A tyrosine on a helix near the target's N-terminus lay at the centre of this binding site, with several binder side chains gathered around its ring. The target was the UPF0102 protein Rhola_00005160 from Actinomycetota, possibly just one domain of it, and the binder was a nanobody. Every structure here was computed, and every gain, loss or tie was an estimate rather than a measurement.

The target sequence: MAQNQIVGKYGEDLAEQYLRDRGYQIVDRNWRCASGEIDLVASHHGRYIFVEVKTRNGSGFGHPFEAITAQKVARMRRLVSQWCLANQKSGVDVRLDAIAVLISGGRVAVEHLKQVF

The starting nanobody: QVQLVETGGGLVQPGGSLKLSCAASGSTSSIVLVGWYRQAPGKQRELVATMMSRGRTNSEDSVKGRFTISRDNAKNTVYLQMNSLKPEDTAVYYCNAIARSPDYREYWGQGTQVTVSS

This is the structural model for those sequences.
């Protein structure tokens, strides 16, 4: 696993723990299909939550997520539809979230951005 | 309030093995993620291997198949078994932990030197 990939997996582990601490059940992780990958799938309060995770490890500034474009939204929604088909979850309530993980200066900051896709 | 102490570093010939230990003390039940980093002279610190408290591990490509992270919960100790050592593995190895209580905090050991030299 290249250095940026292992840092990404480290951030995904923190995001997973963050969600579990808040009552989310983790349903799937790093789910892949021909058109892409979903980082985390969770369930919470009768809803399926699809999460993209971005991680920065260092003293840098700036948010790990760039602007969320209409193209990113459309791509994520297609992936969610494919996951739902593959897992027989037709007609379920869904939410598309982002989690930013910043590791700097002996602190870990986790920002959970709900319904951003 | 977590303290981490690394041991097990030293001088070894190429192809040799070392086992690093990271003994944790204090609020160890709050640890959610542990890892080993290394820093060679003049290089940036890089992540080598990680272990989640639930057991999932990840390792960097250059050490995959050669290094194994493991733990002994009774001793509050995390290990890095390093096999088939190469000169490019020469670095200071640091133990790292993320703990919750009350906020997520990162803790570091002081490091242990590993030197792989013919």
């Amino acid at each position: 696993m290249a250095q940026n990939q292992i840092v990404g997996k480290y951030g995904e582990d923190l995001a997973e723990q963050y969600l579990r601490d808040r009552g989310y059940q983790i349903v799937d992780r790093n789910w892949r299909c021909a058109s892409g990958e979903i980082d985390l799938v969770a369930s919470h309060h009768g809803r399926y939550i699809f999460v993209e995770v971005k991680t920065r490890n260092g003293s840098g500034f700036g948010h790990p997520f760039e602007a969320i474009t209409a193209q990113k939204v459309a791509r994520m929604r297609r992936l969610v539809s494919q996951w739902c088909l593959a897992n027989q979850k037709s007609g379920v309530d869904v939410r598309l979230d982002a989690i930013a993980v910043l590791i700097s200066g002996g602190r870990v900051a986790v920002e959970h951005l709900k319904q951003v896709f | 309030q977590v303290q981490l102490v690394e041991t097990g570093g030293g001088l070894v010939q190429p192809g040799g093995s070392l086992k690093l230990s990271c003994a944790a003390s204090g609020s160890t039940s709050s640890i959610v993620l542990v890892g080993w980093y290394r820093q060679a002279p003049g290089k940036q610190r890089e992540l080598v291997a990680t272990m989640m408290s639930r057991g999932r591990t990840n390792s960097e490509d250059s050490v995959k198949g050669r290094f194994t992270i493991s733990r002994d919960n009774a001793k509050n100790t995390v290990y890095l078994q390093m096999n088939s050592l190469k000169p490019e593995d020469t670095a200071v190895y640091y133990c790292n932990a993320i703990a919750r209580s009350p906020d997520y905090r990162e803790y570091w050991g002081q490091g242990t030197q590993v030197t792989v030299s013919s």

Residues were numbered sequentially along each chain, with no antibody scheme. That central tyrosine was the target's Tyr10. Its helix continued through Asp13, Leu14, Glu16, Gln17, Arg20 and Asp21, beside a strand bearing Val108 and Val110. Each mutant was built on, and compared with, the best design so far, the incumbent.

If the binder underwent p.Asn96Trp, its complex with the target was predicted to form far less readily. Asn96, in CDR3, had made a hydrogen bond to the target's Tyr10. With tryptophan there, the nanobody could not be placed reliably. The large indole probably had no room so close to the tyrosine.

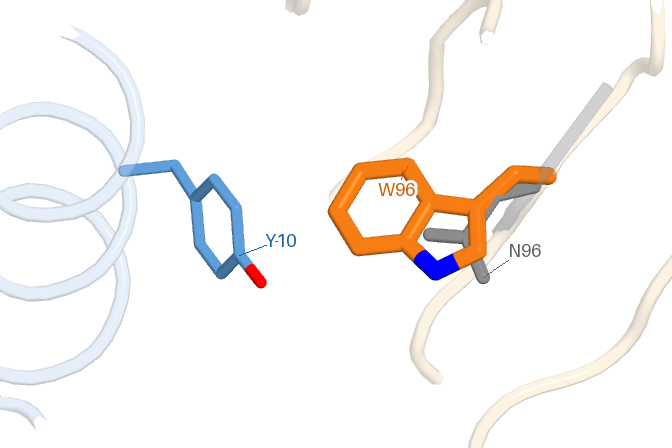
The mutation p.Asn96Trp beside the target's Tyr10, with the old side chain in gray, the new one in orange and target residues in blue. In every panel, a dashed line is a polar contact in that particular model; some don't hold up in repeat predictions, and the text doesn't count them.

For p.Tyr104Trp, set against the incumbent, the predicted binding outcome was a gain. This CDR3 tyrosine had hydrogen-bonded to the target's Asp21 and the backbone of Tyr18, while resting on Val108 and Val110. Tryptophan gave up those bonds but kept the valines, spread across Leu14, Gln17 and Tyr18, and added a backbone hydrogen bond with Val108. Broader coverage of a mostly nonpolar patch seemed to repay the loss, and this mutant became the incumbent.

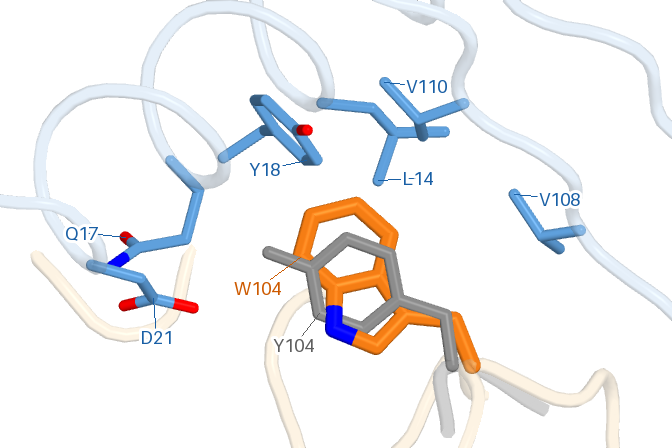
The mutation p.Tyr104Trp among the target's Leu14, Gln17, Tyr18, Asp21, Val108 and Val110.

For the p.Leu33Phe mutant, the modelled interface bound far worse. Leu33, in CDR1, had nestled against the target's Tyr10 and Leu14, and the mutant had no dependable binding orientation. Phenylalanine is also hydrophobic, so the likely trouble was fitting a wider, rigid ring against the helix.

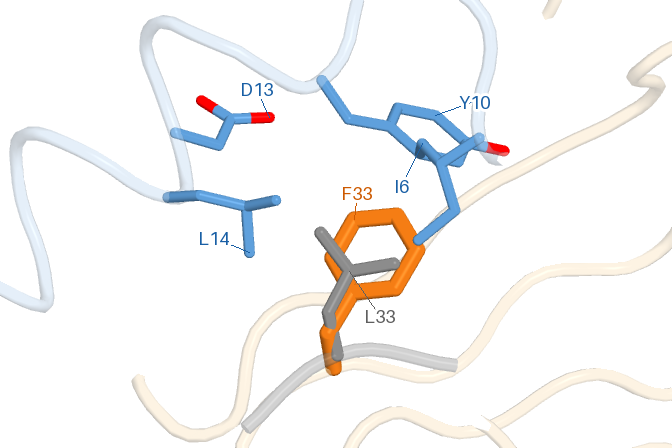
The mutation p.Leu33Phe near the target's Ile6, Tyr10, Asp13 and Leu14.

On this prediction, p.Ser59Pro/p.Ile98Asn/p.Trp104Leu/p.Arg105Lys would have made binding much weaker. In CDR3, Ile98 had bridged the target's Tyr10, Leu14 and Val108, with Trp104 covering the adjoining surface. Arg105 had sat near the target's like-charged Arg107, and Ser59 in CDR2 had only grazed Met1 and Ile6. No credible complex emerged. Making one hydrophobic anchor polar and shrinking another was a plausible cause, though the mutations could not be judged separately.

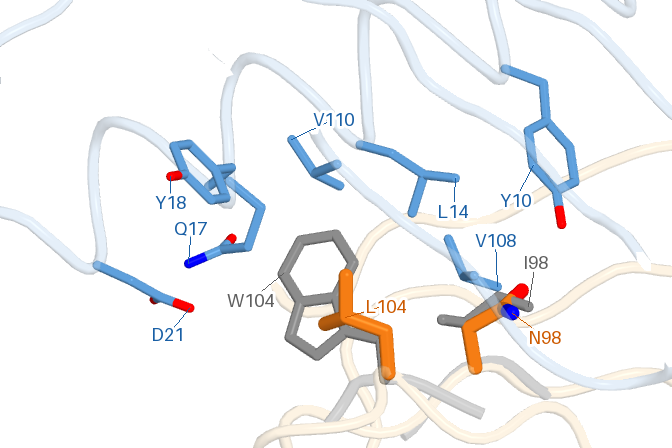
The mutations p.Trp104Leu and p.Ile98Asn, laid onto the earlier design's pose, near the target's Tyr10, Leu14, Val108 and Val110.

With p.Trp104Gln alone, the complex was expected to form much less readily. The tryptophan had covered the target's Leu14, Gln17, Tyr18 and the strand valines, and without it the model found no convincing fit. Glutamine is polar and flexible, with no flat face to bury, which suggested that this patch wanted an aromatic ring.

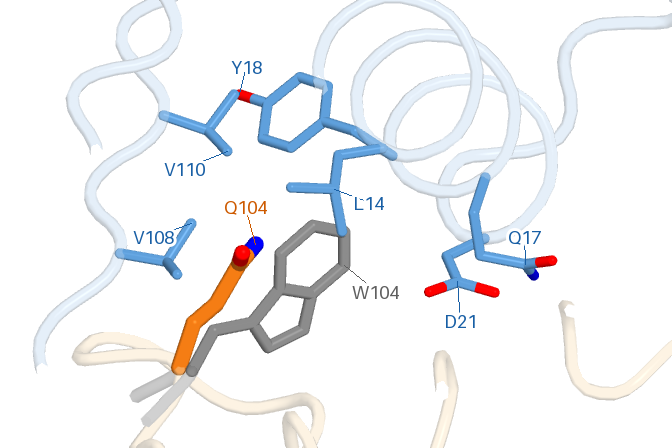
The mutation p.Trp104Gln among the target's Leu14, Gln17, Tyr18, Asp21, Val108 and Val110.

The computed outcome for p.Ser53Thr/p.Arg56Lys/p.Ser59Thr/p.Arg100Glu was a heavy loss against the incumbent. Arg56 in CDR2 had formed salt bridges with the target's Asp13 and Glu16, and Arg100 in CDR3 had paired with Asp21, while the serines had only brushed the surface. The mutant's placement was uncertain. Glutamate facing Asp21 would turn attraction into repulsion, and lysine lacks arginine's broad bonding group, but neither change was isolated.

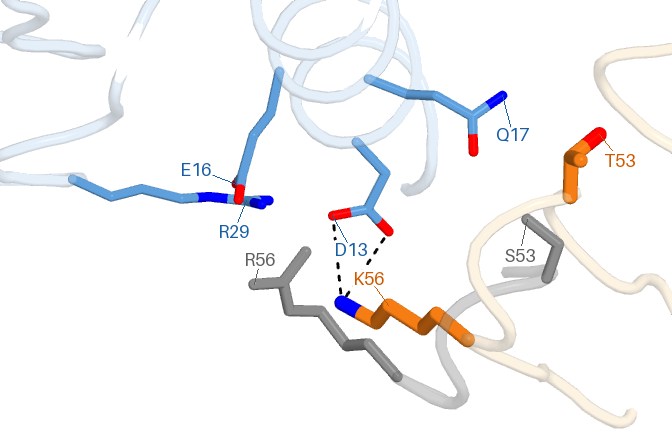
The mutations p.Arg56Lys and p.Ser53Thr near the target's Asp13, Glu16, Gln17 and Arg29.

The interface of p.Met52Asn/p.Arg56Asp/p.Asn58Leu/p.Arg105Ser was predicted to bind far worse. From CDR2, Met52 had leaned on the target's Asp13, Asn58 had hydrogen-bonded to it, and Arg56 had bridged it and Glu16. No trustworthy arrangement remained. Serine at 105 removed a positive charge near the target's Arg107, but any relief was presumably outweighed by the changes around Asp13, including a new carboxylate facing acidic residues.

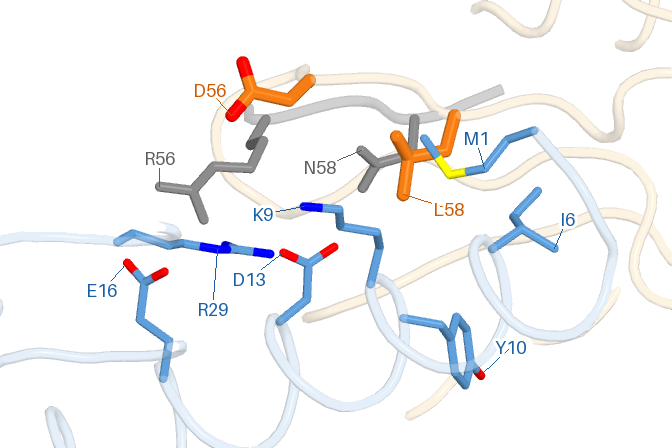
The mutations p.Asn58Leu and p.Arg56Asp near the target's Ile6, Lys9, Asp13, Glu16 and Arg29.

By the model's estimate, p.Asn96Arg would have made binding much weaker. In this incumbent, Asn96 made only glancing contact with the target's Tyr10, yet replacing it left the complex unresolved. Arginine, like tryptophan before it, was probably too large. A residue could contribute little contact and still occupy a tightly restricted space.

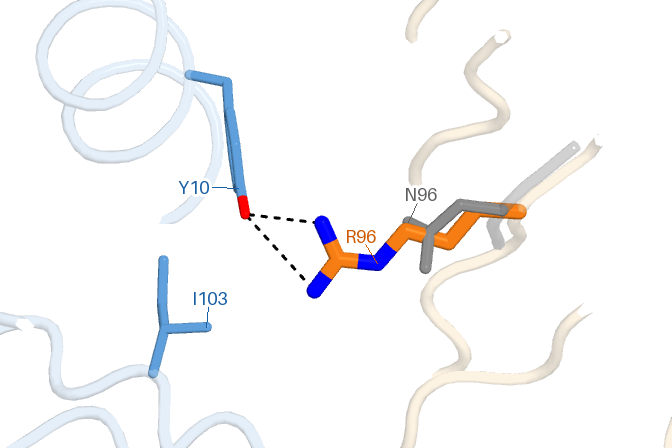
The mutation p.Asn96Arg near the target's Tyr10 and Ile103.

If the binder carried p.Arg54Asn, the modelled complex formed less readily. Arg54, in CDR2, had lain against the target's Arg20 despite their shared charge. Asparagine lost that contact and just reached Glu16, while the binder's Asn96 regained its hydrogen bond to Tyr10. Arginines can stack against one another, and that contact was apparently worth more than the repulsion cost.

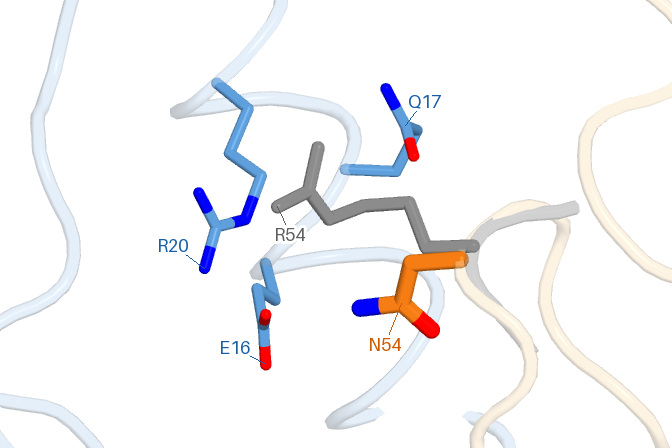
The mutation p.Arg54Asn near the target's Glu16, Gln17 and Arg20.

For p.Val34Thr/p.Met52Ser/p.Asn96Asp/p.Asp103Asn, the predicted binding outcome was a gain. Aspartate at 96, about the size of asparagine and a strong hydrogen-bond acceptor, turned a faint touch on the target's Tyr10 into a hydrogen bond. Ser52 kept methionine's contact with Asp13, and positions 34 and 103 made no lasting contact before or after. Elsewhere, the binder's Leu33 reached Asp13 and its framework Leu47 reached Val7, although Asn58 lost its bond to Asp13. The nanobody may have settled more snugly on the helix. Credit belonged to the whole set, which was carried forward.

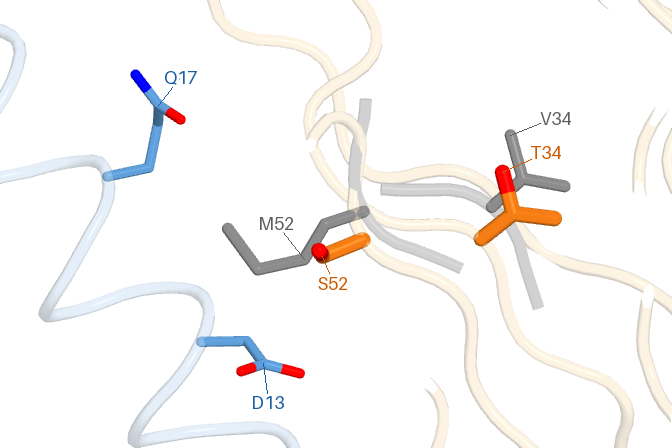
The mutations p.Met52Ser and p.Val34Thr, with the target's Asp13 and Gln17.

For the p.Trp104Tyr mutant, the computed interface bound better. Tryptophan had been touching the target's Leu14, Gln17, Tyr18 and Val108; the restored tyrosine lay on Leu14, Val108 and Val110. Meanwhile, the backbone of the binder's Gly35 gained a hydrogen bond to Tyr10, Asp96 drew against that residue, and Thr50 met Ile6. The smaller ring perhaps allowed closer seating around Tyr10. Since tryptophan had won earlier, the preferred aromatic evidently depended on the rest of the binder. This mutant became the incumbent.

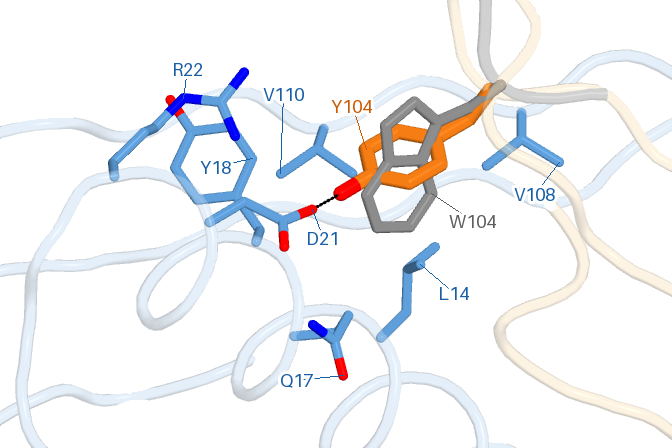
The mutation p.Trp104Tyr among the target's Leu14, Gln17, Tyr18, Asp21, Val108 and Val110.

On this prediction, p.Leu33Arg would have weakened binding greatly. Leu33 had been fitted against the target's Tyr10, Asp13 and Leu14, and with arginine no reliable docking was found. Asp13 might have offered a salt bridge, but a long, charged chain likely suited this partly nonpolar spot poorly. Together with phenylalanine, it pointed to a need for a compact hydrophobic residue.

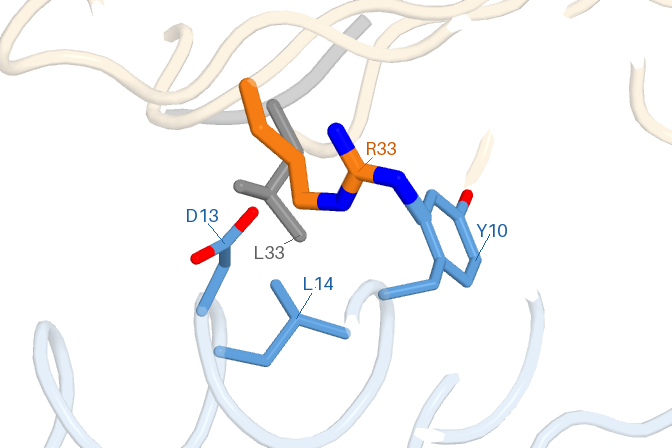
The mutation p.Leu33Arg beside the target's Tyr10, Asp13 and Leu14.

If the binder underwent p.Ser101Ala, its complex was expected to form about as readily. Neither serine nor alanine at this CDR3 position held any persistent contact with the target, so losing the hydroxyl seemed to cost nothing. The incumbent stayed.

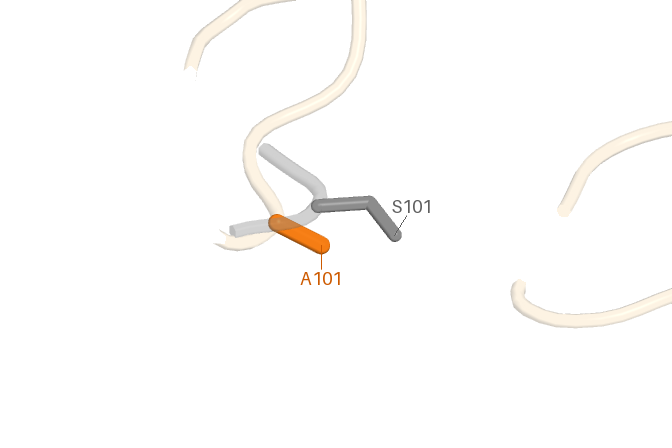
The mutation p.Ser101Ala, with no target residue close enough to be drawn.

The modelled outcome for p.Val32Ala/p.Gly35Tyr/p.Ser59Ile/p.Arg105Tyr was a large loss. In CDR1, Val32 had rested on the target's Gln17, and Gly35 had offered its backbone to Tyr10. Ser59 and Arg105 had been only marginally involved. The mutant could not be positioned with confidence. Glycine lets a partner approach the main chain, so a tyrosine at 35 could well have obstructed Tyr10, although it was never tested alone.

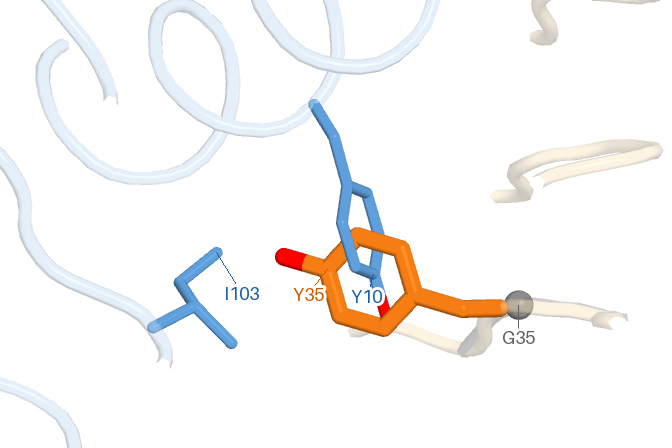
The mutation p.Gly35Tyr, laid onto the earlier design's pose, near the target's Tyr10 and Ile103.

For the p.Asn103Pro mutant, the predicted interface bound much the same. This CDR3 position had no sustained contact with the target as either residue. The loop apparently accepted proline's backbone constraint, even next to the binder's Tyr104, but the mutation was not carried forward.

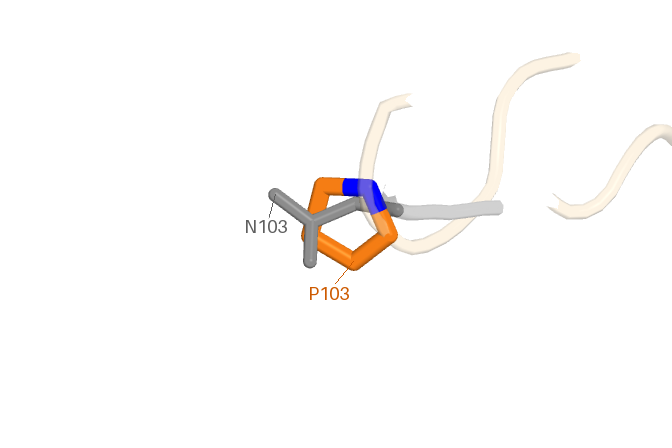
The mutation p.Asn103Pro, with no target residue near enough to appear.

By the model's estimate, p.Arg56Tyr would have made binding weaker. Arg56 had paired with the target's Asp13 and Glu16 while lying against the like-charged Arg29. Tyrosine held on to none of them. The binder's Arg54 picked up a salt bridge to Glu16, evidently without making up the difference. This single mutation supported the idea that the acidic patch favored a positive partner at 56.

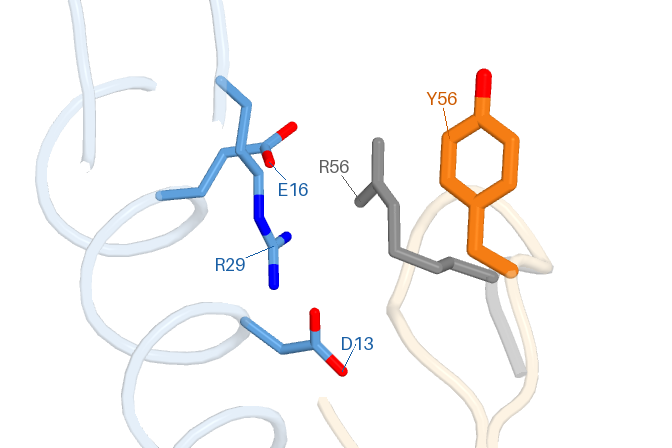
The mutation p.Arg56Tyr near the target's Asp13, Glu16 and Arg29.

With p.Arg54Trp/p.Arg56Gln/p.Asn58Asp/p.Arg100Leu, the complex was predicted to form far less readily. The binder's arginines had engaged the target's Arg20, Asp13, Glu16 and Asp21, and Asn58 had sat against Met1, Ile6 and Lys9. No well-defined complex resulted. Removing positive charges and adding a negative one probably mismatched the acidic helix, though each mutation's share was unknown.

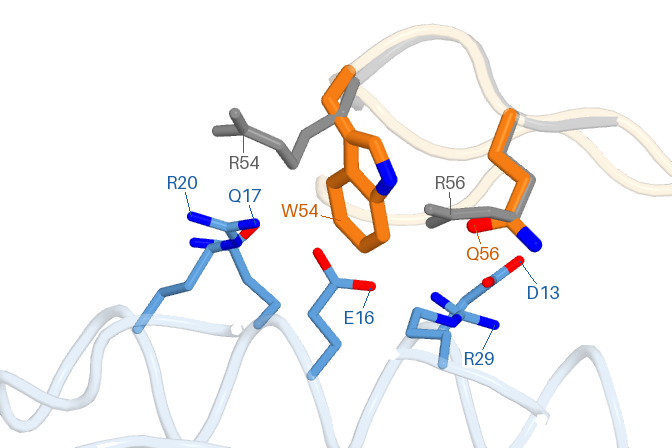
The mutations p.Arg54Trp and p.Arg56Gln, laid onto the earlier design's pose, near the target's Asp13, Glu16, Arg20 and Arg29.

For p.Val32Gly, the computed binding outcome against the incumbent was a loss. Valine had pressed on the target's Gln17, which glycine scarcely reached. The binder's Ser101 gained hydrogen bonds to Asp21 and Arg22, but these did not compensate. The missing side chain, and perhaps a floppier CDR1, were the likely costs.

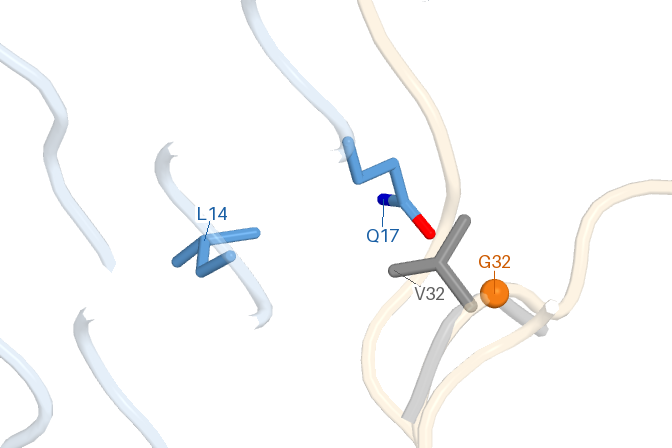
The mutation p.Val32Gly near the target's Leu14 and Gln17.

The best design overall was therefore the one obtained when tyrosine returned to position 104. It differed from the start by p.Val34Thr/p.Met52Ser/p.Asn96Asp/p.Asp103Asn, had a confidently modelled interface, and was predicted to bind far better.

Its sequence: QVQLVETGGGLVQPGGSLKLSCAASGSTSSIVLTGWYRQAPGKQRELVATMSSRGRTNSEDSVKGRFTISRDNAKNTVYLQMNSLKPEDTAVYYCDAIARSPNYREYWGQGTQVTVSS

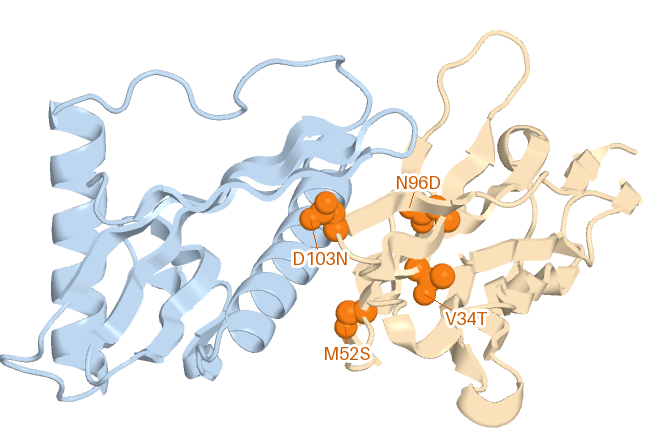
The whole final complex, with the target in pale blue, the binder in pale orange and side chains that differ from the start as orange spheres.

What the predictions favored, above all, was a close fit around the target's Tyr10. On the binder, that meant a small hydrogen-bonding residue at 96, aspartate in the best design, and leucine at 33. Gly35, Leu47, Thr50 and Ile98 completed the surround, though none was changed alone. The target's Leu14, Val108 and Val110 called for an aromatic at 104, with tyrosine or tryptophan preferred according to context, and its Gln17 was better served by valine than glycine at 32.

Along the charged stretch of the helix, the predictions favored arginine at 56 for the target's Asp13 and Glu16, and arginine at 54 against its Arg20. The binder's Arg100 paired with Asp21, but was only ever replaced alongside other residues. Positions 101 and 103 tolerated the substitutions tried. The changes to avoid were bulk at 96, a ring or a long positive side chain at 33, glutamine in place of the aromatic at 104, and stripping away the arginines that faced the helix.